Biochemist: The target is UPF0201 protein AOA66_0371, from Archaea: MDEVDVHVEVEVNPTEDPEKVRKAVENIFGSVEFEVKTHGRGSLLIAKSKGIDGLTKLYNLLRRERIRDAARGVLFDGLEEKSTVFYLNKQVAYAGRISFSKPVAESPLGPIKVQIRCDNPRELIEWLAPKTT

The starting nanobody, numbered sequentially along the chain, is: QVQLVESGGGLVQPGGSLRLSCAASRSITDDYLVGWYRQAPGKERESVASHLLDLLISYADSVKGRFTISRDNAKNTVYLQMNSLKPEDTAVYYCTTKDFSTGERSWGQGTQVTVSS

Predicted starting complex, target first:
Amino acid sequence: MDEVDVHVEVEVNPTEDPEKVRKAVENIFGSVEFEVKTHGRGSLLIAKSKGIDGLTKLYNLLRRERIRDAARGVLFDGLEEKSTVFYLNKQVAYAGRISFSKPVAESPLGPIKVQIRCDNPRELIEWLAPKTT
Amino acid sequence: QVQLVESGGGLVQPGGSLRLSCAASRSITDDYLVGWYRQAPGKERESVASHLLDLLISYADSVKGRFTISRDNAKNTVYLQMNSLKPEDTAVYYCTTKDFSTGERSWGQGTQVTVSS
Repeated sequence: MDEVDVHVEVEVNPTEDPEKVRKAVENIFGSVEFEVKTHGRGSLLIAKSKGIDGLTKLYNLLRRERIRDAARGVLFDGLEEKSTVFYLNKQVAYAGRISFSKPVAESPLGPIKVQIRCDNPRELIEWLAPKTT
Repeated sequence: QVQLVESGGGLVQPGGSLRLSCAASRSITDDYLVGWYRQAPGKERESVASHLLDLLISYADSVKGRFTISRDNAKNTVYLQMNSLKPEDTAVYYCTTKDFSTGERSWGQGTQVTVSS
């Protein structure tokens, strides 16, 4: 698997506007294909993109928000052999900003789960979030 | 805006080799995504190879083991070494770069590669 793959999952709770949840994802990852599945009493939005181009907005948001050092720690904490996994606060993403979340229960509405897969995830992390100091 | 000019295309027999070059009009750094696409008549343009930093290199399955992308940032040049060429590799080959800070992608004019027995 030589190409970068981005996989995003986010719950849409019964009290939420699905279009706002889609917007939260699009604010971070741009135009993506969505799939919707029934999940509990609500639904699960799944978004996928192929290629490093799908990381353009994330790349620039990490720089605009001056959070590359914090992001670096989170991305390395989520590192596996061929991927990195991290979580974003859904409400902050709707506002077009980035706040990293824990996998479980930080927000009652649940986080945005992001998995980025590639052959060299350590170098991907160095590209996204190089040390600034 | 980066201007890109490809060279090195031509006619070659099956099993032969070619080296494509792509000259960039200004400095490209390791942070630029560079790559090669190709388009055969009547087909969609497809990615052939891409290169970002040292180890973020990918190839289309159809060219793995035969093609090698490289770059020389001091010369502002991207290369595609094409070995063991097949008739199916016949296409116009395009160089491309992407500047992630601006989101802009640049394309060359293309160079023809023809593999004919």

Structural biologist: Every structure here is computed, and every effect on binding comes from a calculated interface score rather than a measurement.

Biochemist: What does S58T/Y59F do in the binder's CDR2?

Structural biologist: It is inferior to the starting design by the score. Originally, S58 only grazes the target's D2 and E3, and the binder's Y59 grazes D2. The mutant adds a methyl and removes a hydroxyl, and has no reliable pose. Such faint contacts don't explain the loss, and the starting sequence remains the working design.

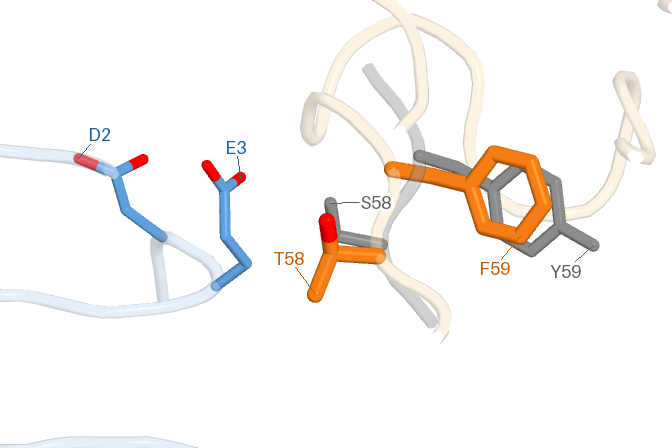
S58T/Y59F near the target's D2 and E3, with old side chains gray, new ones orange and target residues blue. Here and below, any dashes link polar atoms that lie close in one sampled model; some don't hold up in repeat predictions, and the text doesn't count them.

Biochemist: How about L53D/K98R?

Structural biologist: Also inferior by the score, with no dependable placement. The binder's L53 packs against the target's E123 and W127, so aspartate may bring an unwelcome negative charge near E123. In CDR3, K98 forms a salt bridge with the target's D53 and a hydrogen bond to its T56. Arginine keeps the charge but changes the geometry. Either substitution could be responsible.

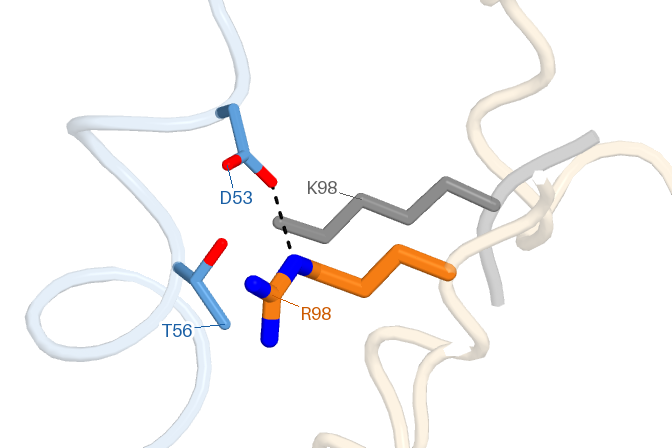
K98R beside the target's D53 and T56.

Biochemist: And F100M, in CDR3?

Structural biologist: By the score, it is inferior. F100 lies against the target's I52, T56, Y59 and W127, while its backbone hydrogen-bonds to N60. The mutant cannot be placed with confidence. Methionine is hydrophobic too, but a flexible chain probably covers this partly aromatic patch less well than a flat ring.

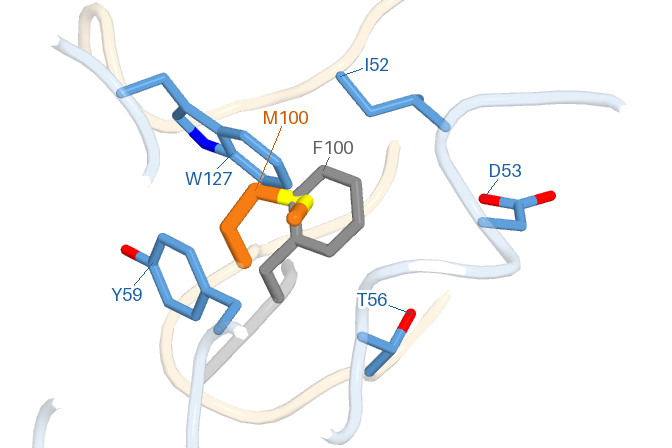
F100M laid onto the earlier pose, with the target's I52, D53, T56, Y59 and W127.

Biochemist: What happens with L56Y, in CDR2?

Structural biologist: This mutant is superior by the score and becomes the working design. Leucine packs against the target's helical E123 and L124, whereas tyrosine, in a shifted pose, meets D2, V4 and I52. The binder's L55 gains packing against M1 and W127, plus a backbone-to-backbone hydrogen bond with M1. In exchange, its L52 leaves the target's I52, and its L53 leaves E123 and W127. The longer side chain seems to help CDR2 engage the target's N-terminal loop.

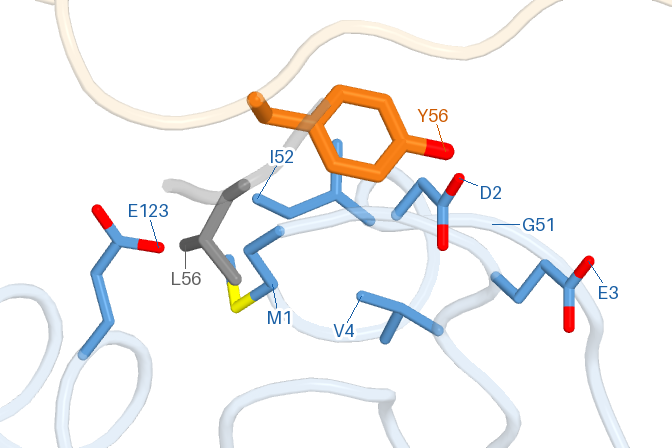
L56Y with the target's M1 to V4, G51, I52 and E123.

Biochemist: How does Y56I/K98H compare with that?

Structural biologist: It is far inferior by the score, and its pose is uncertain. Isoleucine lacks the ring that rests on the target's D2, V4 and I52. Histidine is shorter than lysine and mostly neutral, so it is a poor candidate for the salt bridge to the target's D53. Both changes could hurt, and we can't separate them.

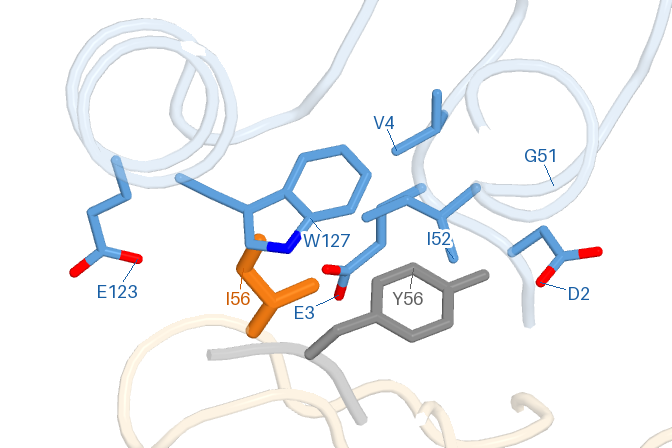
Y56I among the target's D2, E3, V4, G51, I52, E123 and W127.

Biochemist: What about L55F/S58T?

Structural biologist: The score makes it superior, so both substitutions enter the working design. F55 keeps leucine's contacts with the target's M1, E123 and W127, including the backbone bond to M1, and its ring may cover that surface better. T58 packs against D2 and E3, where serine has no lasting contact. The binder's Y56 gains a hydrogen bond to E3 but leaves D2, and its K64 loses a salt bridge to E3. Neither substitution can take sole credit, and S58T also appears in an inferior mutant, so context may matter.

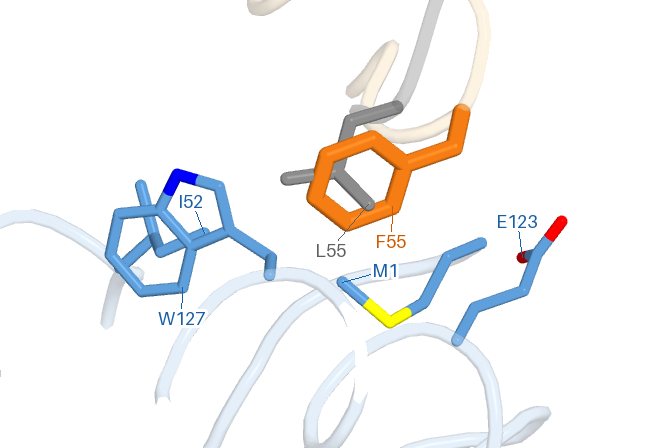
L55F with the target's M1, I52, E123 and W127.

Biochemist: What does Y56W give?

Structural biologist: A mutant far inferior by the score, with no trustworthy pose. In the working design, Y56 packs against the target's M1, V4 and I52, and hydrogen-bonds to E3 and the backbone of I52. Tryptophan is bulkier and has no hydroxyl, which suggests that being aromatic is not enough here.

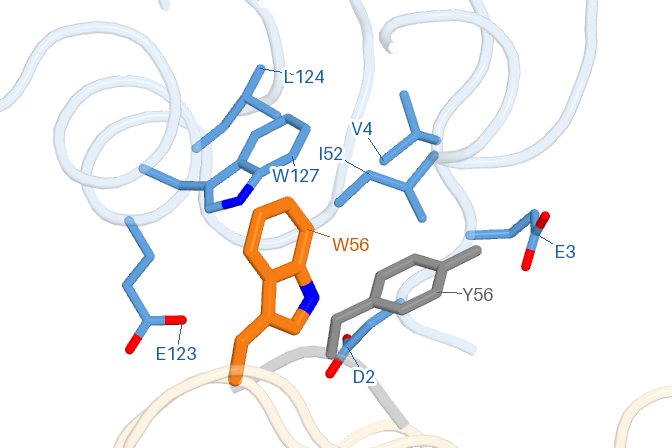
Y56W with the target's D2, E3, V4, I52, E123, L124 and W127.

Biochemist: And going back to leucine, with Y56L?

Structural biologist: That too is far inferior by the score. Leucine touches only the target's I52, giving up both of tyrosine's hydrogen bonds and its packing on M1 and V4. The binder's F55 also loses its backbone bond to M1. A shorter, nonpolar side chain apparently cannot span I52 and the N-terminal loop.

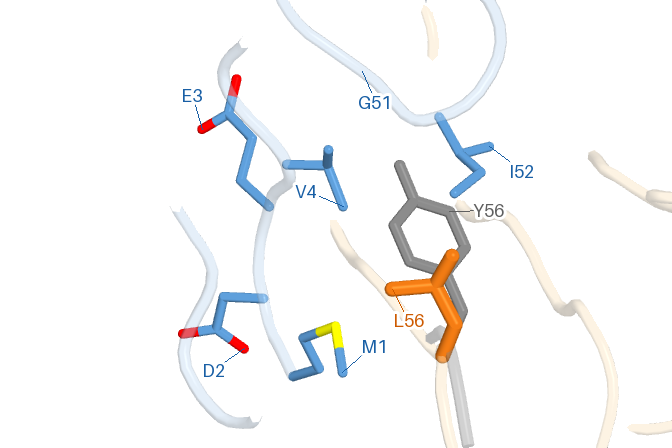
Y56L beside the target's M1 to V4, G51 and I52.

Biochemist: How does Y56N/T58K fare?

Structural biologist: The working design stays, as this mutant is inferior by the score. Asparagine is polar, yet it keeps neither hydrogen bond and packs only against the target's I52, perhaps for lack of reach. K58 touches the acidic D2 and E3 as threonine does, without a modelled salt bridge. The binder's F55 lets go of M1 and picks up L124. The contacts don't explain why the drop is smaller than with Y56L.

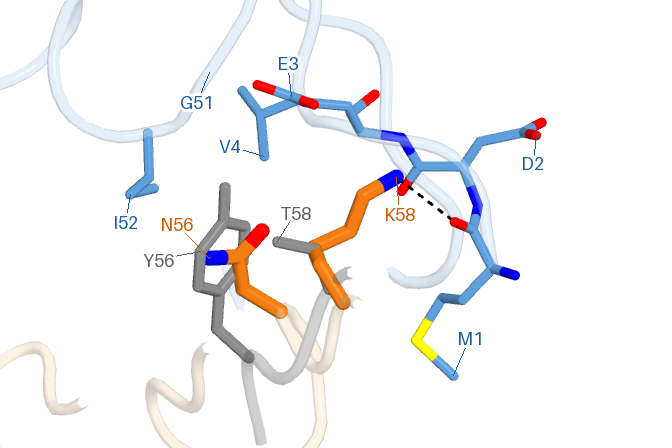
Y56N/T58K with the target's M1 to V4, G51 and I52.

Biochemist: What is the result for L52F/R105Y?

Structural biologist: Far inferior by the score, and no convincing pose emerges. The binder's L52 now sits against the target's I52 and W127, where a rigid ring might crowd it. Tyrosine at CDR3 position 105 cannot reproduce arginine's salt bridge to the target's D53. The loss could come from shape, charge or both.

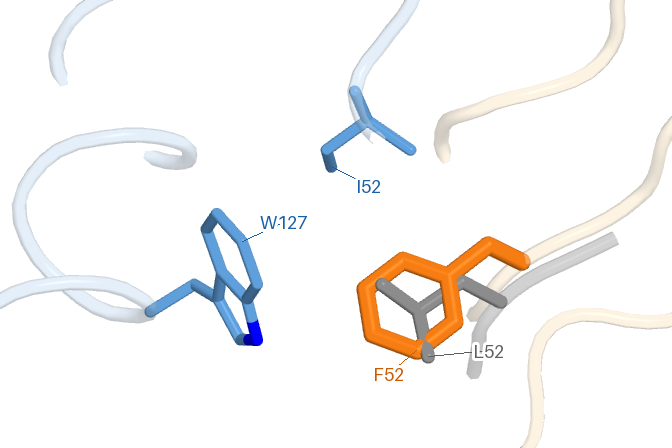
L52F next to the target's I52 and W127.

Biochemist: And for L52M/Y59R?

Structural biologist: Superior by the score, and the pair carries forward. M52 packs against the target's I52 and W127 just as leucine does, though its flexibility may ease the fit. Neither tyrosine nor arginine at binder position 59 makes a steady contact. Elsewhere, the binder's L53 regains W127, F55 gains L124, and F100 gains the target's D53. F55 and Y56 both release M1, so that contact looks dispensable. Which substitution drives the improvement is unresolved.

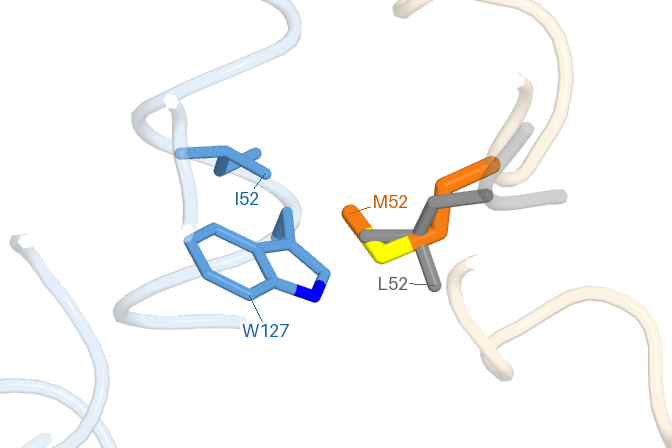
L52M against the target's I52 and W127.

Biochemist: What does L53A/I57A do in CDR2?

Structural biologist: It proves far inferior by the score. A53 loses leucine's contact with the target's W127, and the pose moves. Where I57 only brushes the target's D2, A57 packs on I52 and makes a backbone-to-backbone hydrogen bond with V4, while R59 makes another with D2. However, the binder's Y56 loses E3 and V4, and its D54 comes up against the like-charged E123. The new backbone bonds apparently don't repay those costs.

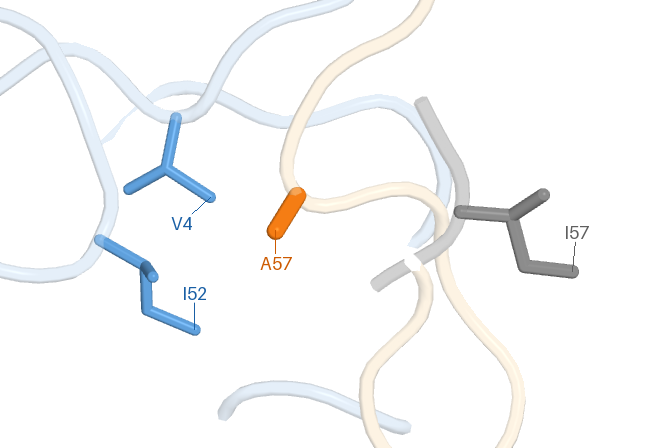
I57A with the target's V4 and I52, the old binder laid onto the new pose.

Biochemist: How about Y56L/R59Y?

Structural biologist: By the score, it is far inferior, and its position on the target is unclear. The binder's R59 has no stable contact to lose, whereas Y56 packs on the target's E3, V4 and I52 and hydrogen-bonds to E3 and the I52 backbone. Given the earlier result for Y56L alone, losing that tyrosine is the likelier cause.

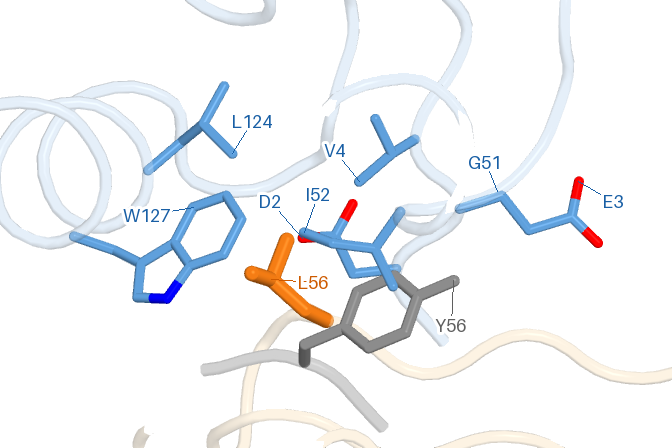
Y56L with the target's D2, E3, V4, G51, I52, L124 and W127.

Biochemist: And Y56L/S101G?

Structural biologist: Again far inferior by the score, without a settled pose. S101 only skims the target's Y59 and N60, and glycine might loosen CDR3. Still, leucine's inability to make tyrosine's side-chain hydrogen bonds could be explanation enough.

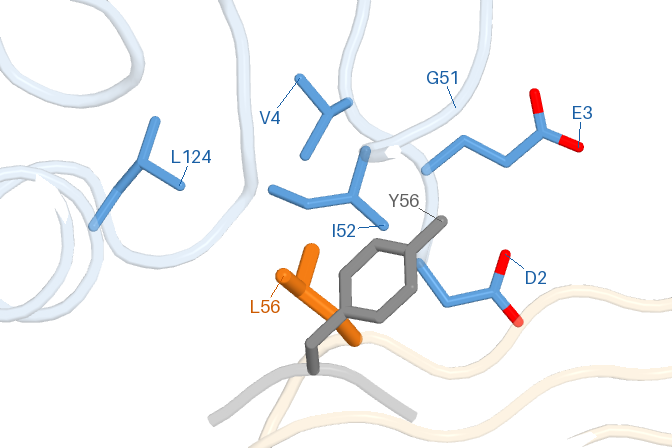
Y56L amid the target's D2, E3, V4, G51, I52 and L124.

Biochemist: What comes of F55A/Y56N?

Structural biologist: The score rates it far inferior, and the model finds no secure placement. F55 covers the target's I52, E123, L124 and W127, a surface alanine is too small to span. Shrinking Y56 as well removes two neighboring rings, and probably much of CDR2's packing.

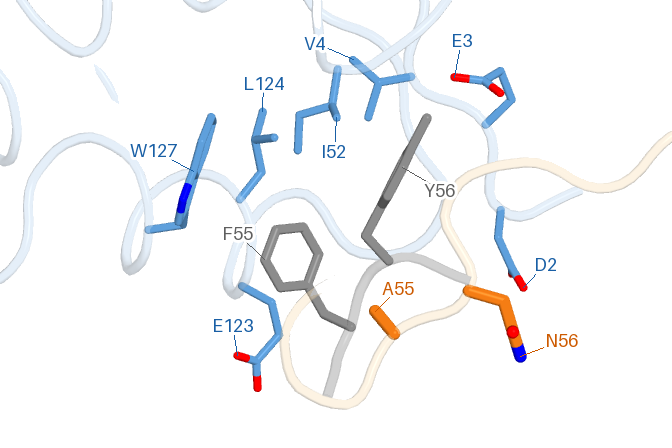
F55A/Y56N laid onto the earlier pose, with the target's D2, E3, V4, I52, E123, L124 and W127.

Biochemist: Which design is best overall?

Structural biologist: The working design, carrying L52M/L55F/L56Y/S58T/Y59R. It is far superior to the start by the score, though its predicted interface is only moderately confident.

Its sequence is: QVQLVESGGGLVQPGGSLRLSCAASRSITDDYLVGWYRQAPGKERESVASHMLDFYITRADSVKGRFTISRDNAKNTVYLQMNSLKPEDTAVYYCTTKDFSTGERSWGQGTQVTVSS

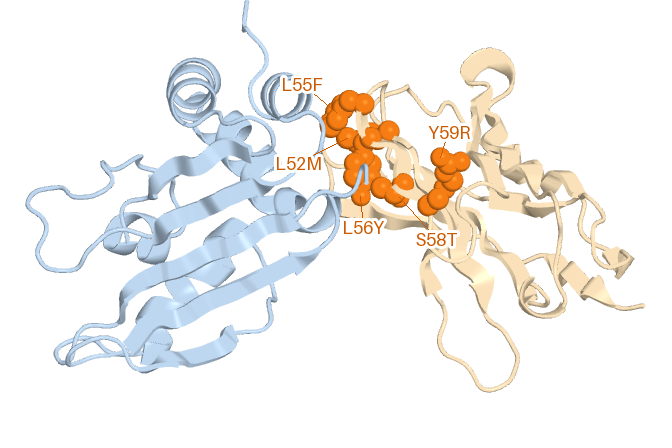
The whole final complex, with the target pale blue, the binder pale orange and side chains that differ from the start as orange spheres.

Biochemist: So what does this target want from a binder?

Structural biologist: The predictions favor hydrophobic cover over the target's I52 and W127, supplied by the binder's L33, M52, L53, F55 and F100, with polar contacts around it. The clearest preferences are phenylalanine at binder position 100 and tyrosine at 56, which both packs and hydrogen-bonds between the target's I52 and its N-terminal loop, with T58 alongside at E3. They also favor keeping the positive K98 and R105 at the target's D53, although those two are only changed in pairs with other positions.

They disfavor leucine or tryptophan at binder position 56 and methionine at 100. On the weaker evidence of paired substitutions, they also argue against isoleucine or asparagine at 56, a ring at 52, alanine at 53 or 55, and acidic side chains near the target's E123.